Engineer: The target is the RelE/StbE replicon stabilization toxin from Pseudomonadota.

Target sequence: MTLALNFSCQAIKFIVKLPPKQYKQVVSTVFTLLKNPKPHDSKLLKGSKENNLRVDIGEYRIVYREENGEILIIVIGKRNDDHVYKITGRKK

Starting binder: MEENEEENEELVEEVLEVLKKIYKRMGDDDPEFIKSAKEIFKEQMKNLGPKKVLNQLKKFVSP

Here is the predicted structure of the unmutated complex.
Amino acid sequence: MTLALNFSCQAIKFIVKLPPKQYKQVVSTVFTLLKNPKPHDSKLLKGSKENNLRVDIGEYRIVYREENGEILIIVIGKRNDDHVYKITGRKK
Amino acid sequence: MEENEEENEELVEEVLEVLKKIYKRMGDDDPEFIKSAKEIFKEQMKNLGPKKVLNQLKKFVSP
Repeated sequence: MTLALNFSCQAIKFIVKLPPKQYKQVVSTVFTLLKNPKPHDSKLLKGSKENNLRVDIGEYRIVYREENGEILIIVIGKRNDDHVYKITGRKK
Repeated sequence: MEENEEENEELVEEVLEVLKKIYKRMGDDDPEFIKSAKEIFKEQMKNLGPKKVLNQLKKFVSP
């Protein structure tokens, strides 16, 4: 089953502002998730109410969920940024 | 949708143009990426239709 791709407003705004190298890292990872939503390096986001997953690429973390034939990209940010955790409602 | 072949062809061309814009945003430094992306989104267009794929991909180049 082919997964559709959807984004939060935060994720869209983050992606479109990235410089080229970081844009490539993040966008390439998102495209790969369409083929395989649970790669071996994905992790369940502990404490998440909605079974959100995360993957890390370079200094970035992508928080997402697969649901109802879609991948929803919820948050993108730097792995050590409290902003990412505040948006997901989760502490480290 | 028997009567929308010309619209579908235009939508497919728009998808490919958006993929080119995404690739340019990356700095045009990985030709294997654009080849792989075209394969992914040709399959996506086959299964979801080109209009839905276009709407998804436009978000990468504008909010």

Analyst: All structures and binding effects here are predictions, not experimental findings.

Engineer: Binder Asn47 hydrogen-bonds to target Thr2 and rests against it. How would you categorise Asn47 to Glu?

Analyst: Affinity-neutral, as predicted. Glu still touches Thr2 but loses the hydrogen bond, suggesting that bond contributes little. The starting design remains the running best.

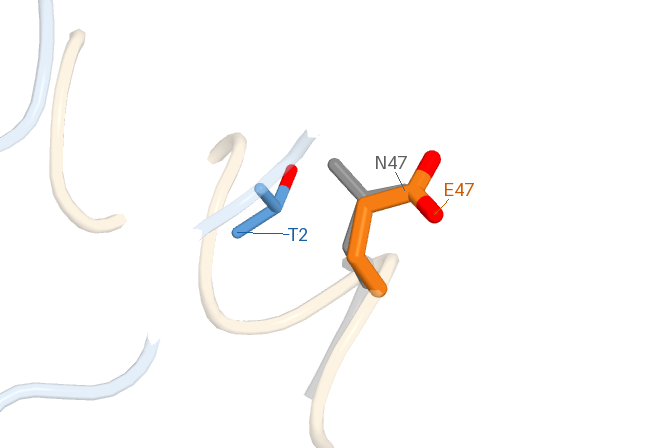
Asn47 to Glu beside target Thr2, with the old side chain gray, the new one orange and target residues blue. The close-ups each come from a single predicted structure, whose polar contacts are dashed; the discussion ignores those that don't recur across predictions.

Engineer: Binder loop residue Asp30 forms a salt bridge with target Lys24. Which way does binding move with Asp30 to Ser?

Analyst: Downward, in the prediction. Ser makes no steady target contact. Despite new contacts elsewhere, losing the charge pair probably hurts.

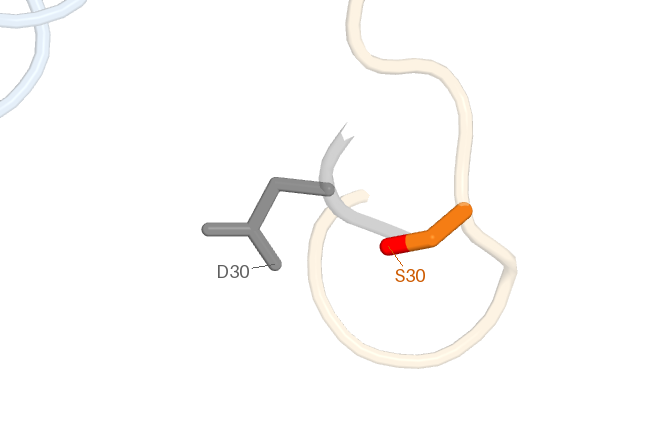
Asp30 to Ser, with the old binder laid onto the new pose.

Engineer: Gln44, in the binder's second helix, touches target Thr2 and hydrogen-bonds to the Leu3 backbone. Should Gln44 to Asn go forward?

Analyst: No; it seems to undermine predicted binding. The shorter amide keeps both interactions, so the contacts don't explain the drop.

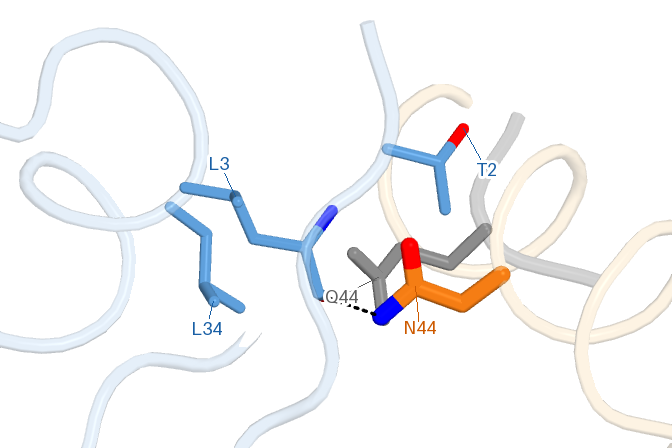
Gln44 to Asn near target Thr2, Leu3 and Leu34.

Engineer: The next mutant combines Glu6 to Lys, Gln44 to Asn and Phe60 to Leu. Binder Glu6 has no steady partner; Phe60, in the third helix, nestles among target Leu5, Phe7, Ile15, Val27, Val30 and Phe31. Does affinity improve?

Analyst: No, predicted affinity is steady, so none is kept. Leu60 retains target Phe7, Ile15, Phe31 and a backbone hydrogen bond to Tyr23. The other changes may offset Asn44, but their effects can't be separated.

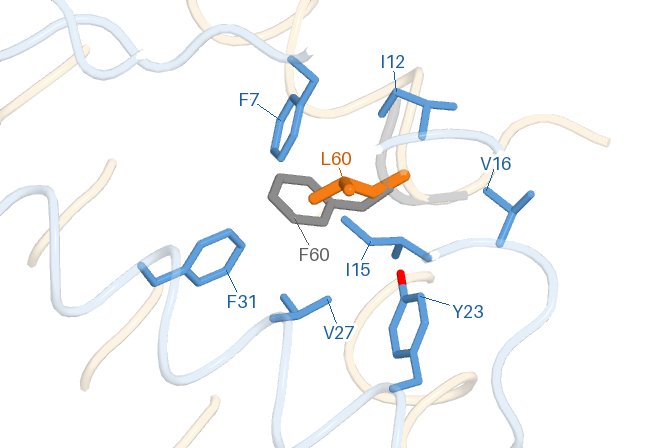
Phe60 to Leu among target Phe7, Ile15, Tyr23 and Phe31.

Engineer: Binder Leu48 lies against target Thr2 and Ala4. Is Leu48 to His, together with Asn47 to Glu and Phe60 to Leu, predicted to improve on the running best?

Analyst: Yes, an improvement, and all three carry forward. His48 hydrogen-bonds to the target backbone at Thr2 and Ala4, Glu47 touches target Met1, and Leu60 also reaches target Ile12. Satisfying exposed backbone groups plausibly helps, though no single change can take the credit.

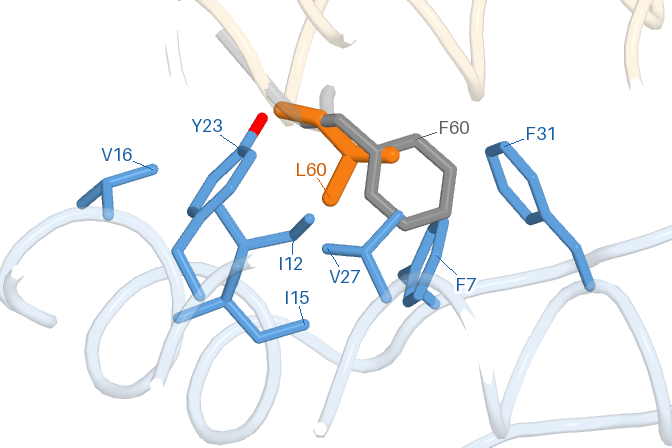
Phe60 to Leu beside target Phe7, Ile12, Ile15 and Phe31.

Engineer: Arg25, in the binder's first helix, hydrogen-bonds to the target's Val16 backbone and touches Tyr23. Claim: Arg25 to Phe beats the running best. Agree or disagree?

Analyst: Disagree; it's predicted to be about equal, so Arg stays. The ring meets target Pro20 and Tyr23, perhaps compensating for the lost bond.

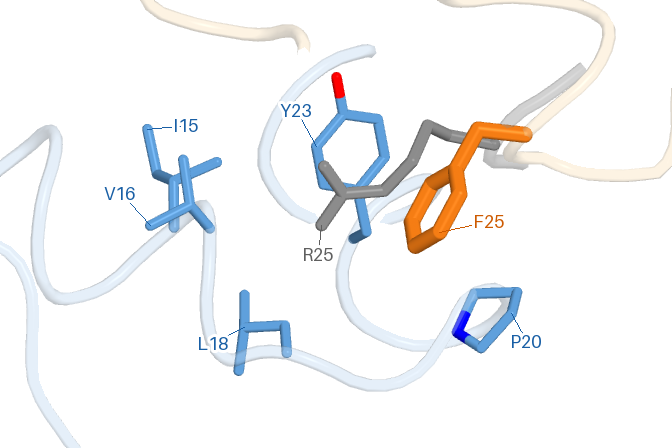
Arg25 to Phe near target Val16, Pro20 and Tyr23.

Engineer: Binder Asp29 pairs with target Lys24, Gln56 contacts target Leu5, Asn6 and Phe7, and Leu60 occupies the hydrophobic patch. Categorise Asp29 to Gly, Gln56 to Arg and Leu60 to Val together.

Analyst: Predicted affinity-neutral, and not kept. Gly29 loses its salt bridge and Val60 loses target Phe31. Arg56 bonds to the target's Leu5 backbone and takes over target Glu70 from binder Lys52. Gains and losses may cancel.

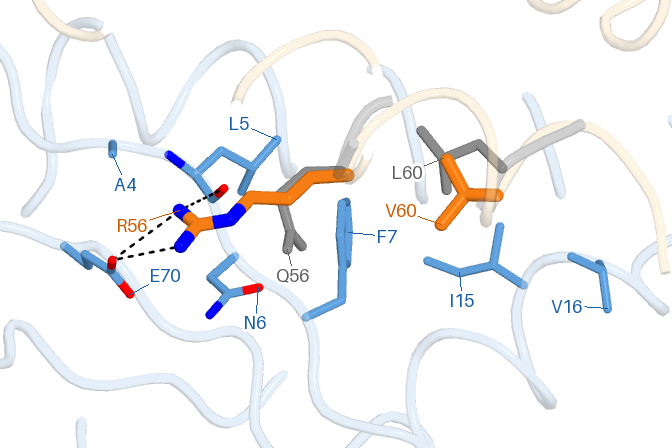
Leu60 to Val and Gln56 to Arg near target Leu5, Phe7, Ile15 and Glu70.

Engineer: Binder Gln44 now hydrogen-bonds to both target Thr2 and the Leu3 backbone. Which way does Gln44 to Asn move binding here?

Analyst: Upward, by prediction, giving a new running best. Both bonds persist, so the contacts offer no clear reason. This change hurt the starting design; perhaps the shorter side chain fits better beside binder Glu47 and His48.

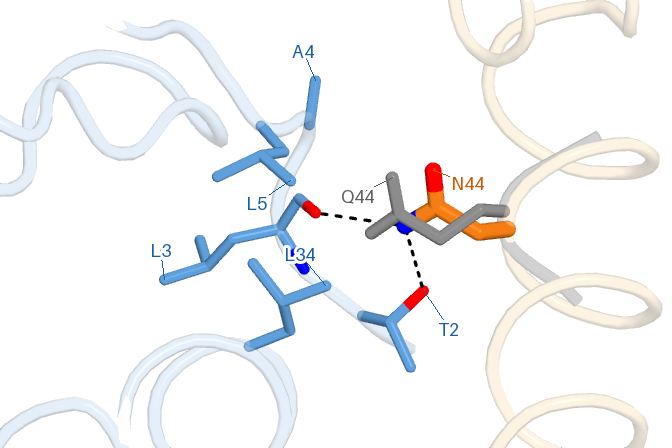
Gln44 to Asn beside target Thr2, Leu3 and Ala4.

Engineer: Binder Ile22, in the first helix, leans on target Tyr23. Should Ile22 to Phe go forward?

Analyst: No; predicted binding falls sharply. The ring additionally reaches target Val27 and Phe31, but binder Leu19 and Leu60 both lose Phe31. Its bulk may disrupt the surrounding packing.

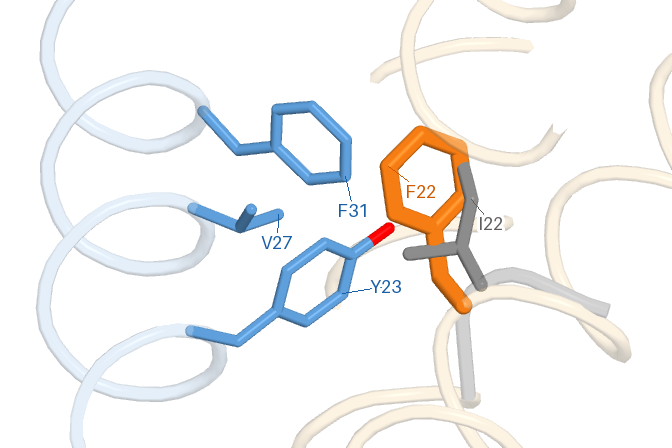
Ile22 to Phe near target Tyr23, Val27 and Phe31.

Engineer: Binder Ile40, in the second helix, touches target Lys35. Does Ile40 to Leu improve affinity?

Analyst: Yes, predicted affinity improves, and Leu40 joins the running best. It keeps Lys35 and adds target Phe31. Branching farther from the backbone may help it reach that ring, and Leu generally suits helices.

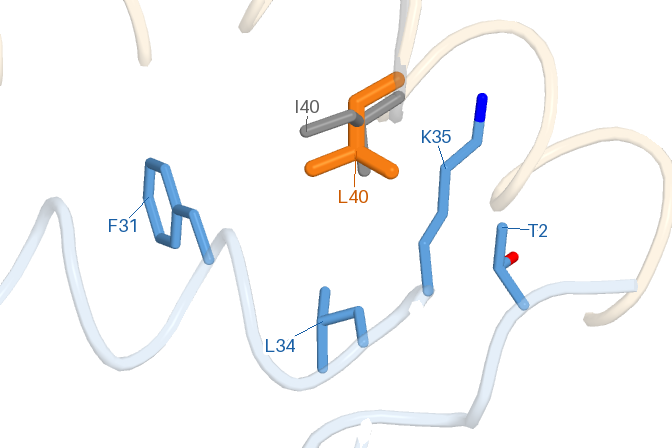
Ile40 to Leu beside target Phe31, Leu34 and Lys35.

Engineer: Binder Arg25 contacts target Val16 and Tyr23, Phe41 sits against target Phe31 and Leu34, and Ser62 grazes target Val16. Is combining Arg25 to Tyr, Phe41 to Ala and Ser62 to Met a predicted improvement?

Analyst: No, a large step backward. Tyr25 bonds to the target's Leu18 backbone and touches Pro19, Pro20 and Tyr23. Met62 stays peripheral, while Ala41 loses steady contact. Removing that aromatic ring is the likeliest cause, though it isn't isolated.

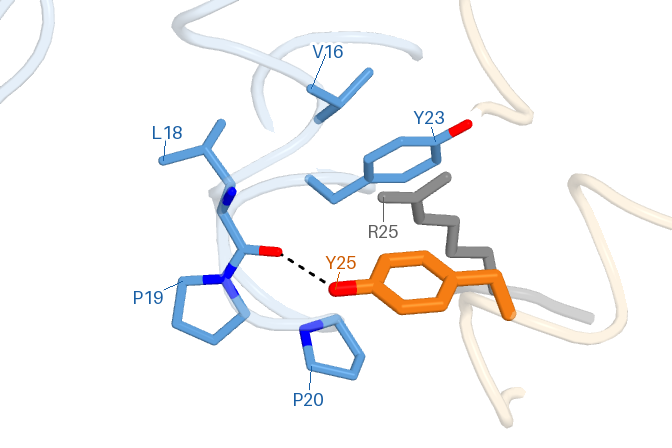
Arg25 to Tyr near target Leu18, Pro19, Pro20 and Tyr23.

Engineer: Ser62, in the binder's tail, only brushes target Val16. Claim: Ser62 to Lys makes a better binder. Agree?

Analyst: Disagree; modelled binding is about equal, so Ser stays. Lys is just as marginal a contact, probably too slight to matter.

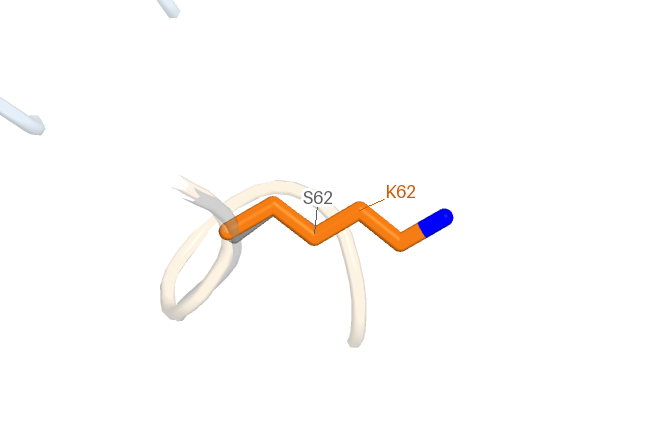
Ser62 to Lys, with no target residue close enough to draw.

Engineer: Binder Leu57, in the third helix, presses against target Phe31. How would you categorise Leu57 to Asn?

Analyst: Strongly affinity-reducing, in the prediction. Asn hardly reaches target Leu5 and Phe31, and binder Leu19, Phe41 and Glu47 lose contacts too. A polar amide seems ill suited to this greasy site.

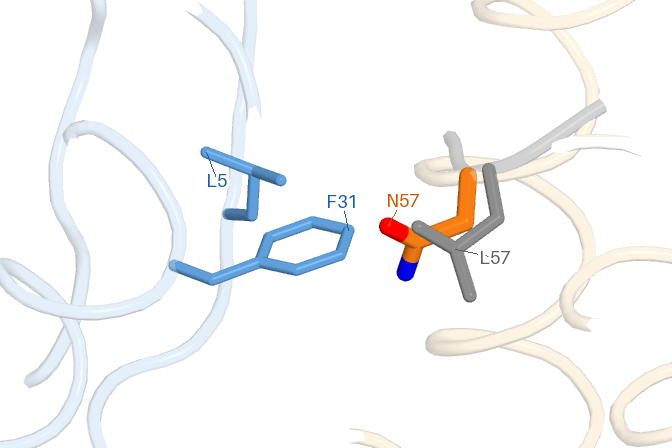
Leu57 to Asn near target Leu5 and Phe31.

Engineer: Binder His48 bonds to the target backbone at Thr2 and Ala4 and touches Leu3. Where does binding go with His48 to Trp?

Analyst: Steeply downward, as modelled. Trp keeps the Thr2 bond but loses the Ala4 bond and Leu3 contact, while binder Glu47 loses contacts with Thr2. Histidine's compact ring has two nitrogens and can probably bridge the backbone in a way Trp cannot.

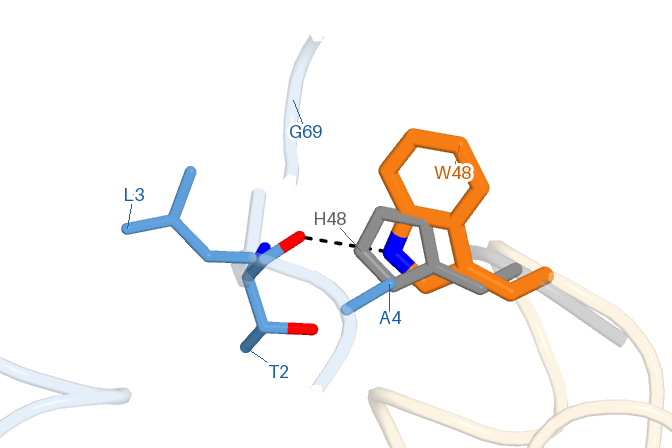
His48 to Trp beside target Thr2, Leu3, Ala4 and Gly69.

Engineer: Binder Ser36, in the second helix, has no lasting target contact. Should Ser36 to Glu go forward?

Analyst: Optional; predicted binding seems unaffected, and Ser stays. Glu finds no partner either, which likely explains it.

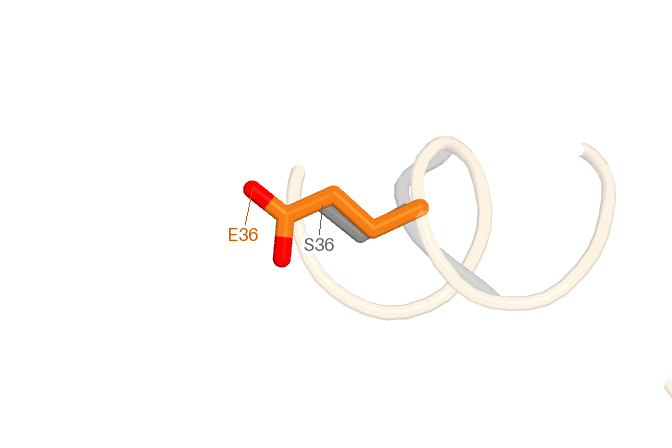
Ser36 to Glu, with no target residue near enough to show.

Engineer: Binder Lys21 and Ile34 lack steady target contacts, and Ser62 skims target Val16. Do Lys21 to Glu, Ile34 to Lys and Ser62 to Lys together improve affinity?

Analyst: No, computed affinity is steady, and none is kept. Binder Leu19 loses target Phe31, but the new charges remain at or beyond the interface's edge, where they probably matter little.

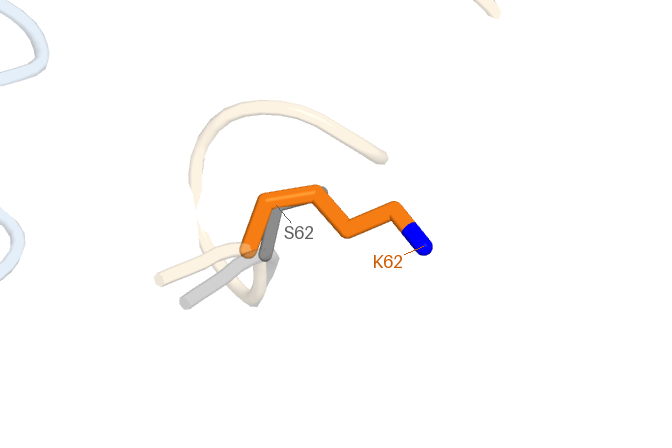
Ser62 to Lys in the combined mutant, with no target residue drawn.

Engineer: Back to binder Leu57, against target Phe31. Is Leu57 to Asp predicted to improve on the running best?

Analyst: No, a large step backward. No reliable bound arrangement emerges, so its contacts are unknown. Together with the Asn result, this suggests the position needs a hydrophobic side chain.

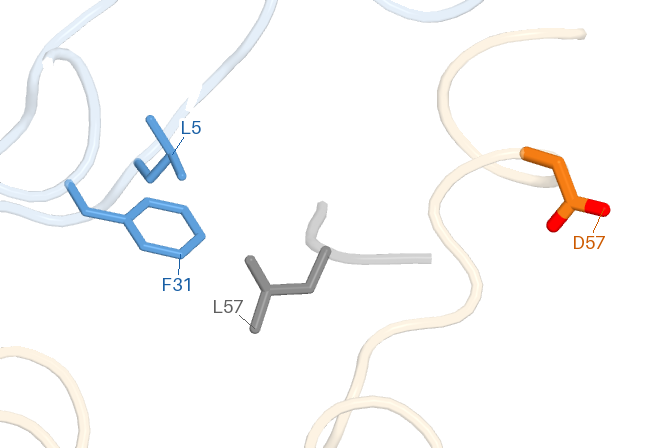
Leu57 to Asp laid onto the earlier design's pose, near target Leu5 and Phe31.

Engineer: Which design is best overall?

Analyst: The one carrying Ile40 to Leu, Gln44 to Asn, Asn47 to Glu, Leu48 to His and Phe60 to Leu. It is predicted to bind far better than the start, with a confidently modelled interface.

Final binder: MEENEEENEELVEEVLEVLKKIYKRMGDDDPEFIKSAKELFKENMKEHGPKKVLNQLKKLVSP

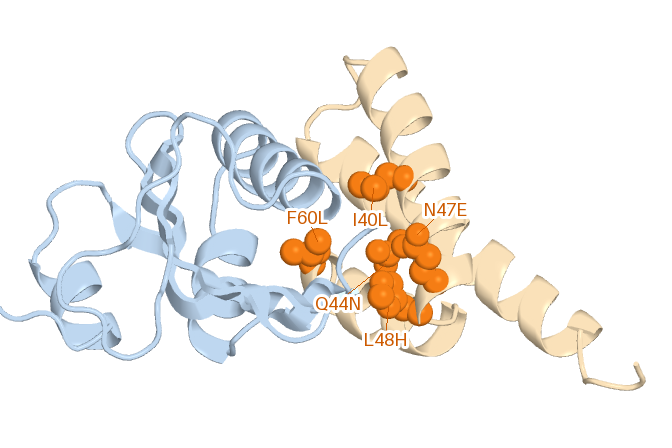
The final complex, with the target pale blue, the binder pale orange and side chains that differ from the start as orange spheres.

Engineer: What does this target want from a binder?

Analyst: The predictions favor a hydrophobic cluster around target Phe31, supplied by binder Leu19, Phe33, Ala37, Leu40, Phe41, Leu57 and Leu60, with Ile22 and Met26 covering target Tyr23. Along the target's N-terminal backbone, they favor hydrogen-bonding side chains: binder Asn44, Glu47 and His48, with Asn44 helping only after other changes. They also favor an acid at binder position 30, facing target Lys24.

Binder position 25 tolerates Phe, while added charges at 21, 34, 36 and 62 bring no predicted gain. The predictions argue against polar residues at 57, bulkier rings at 22 or 48, removing the charge at 30 and, less certainly, shrinking Phe41.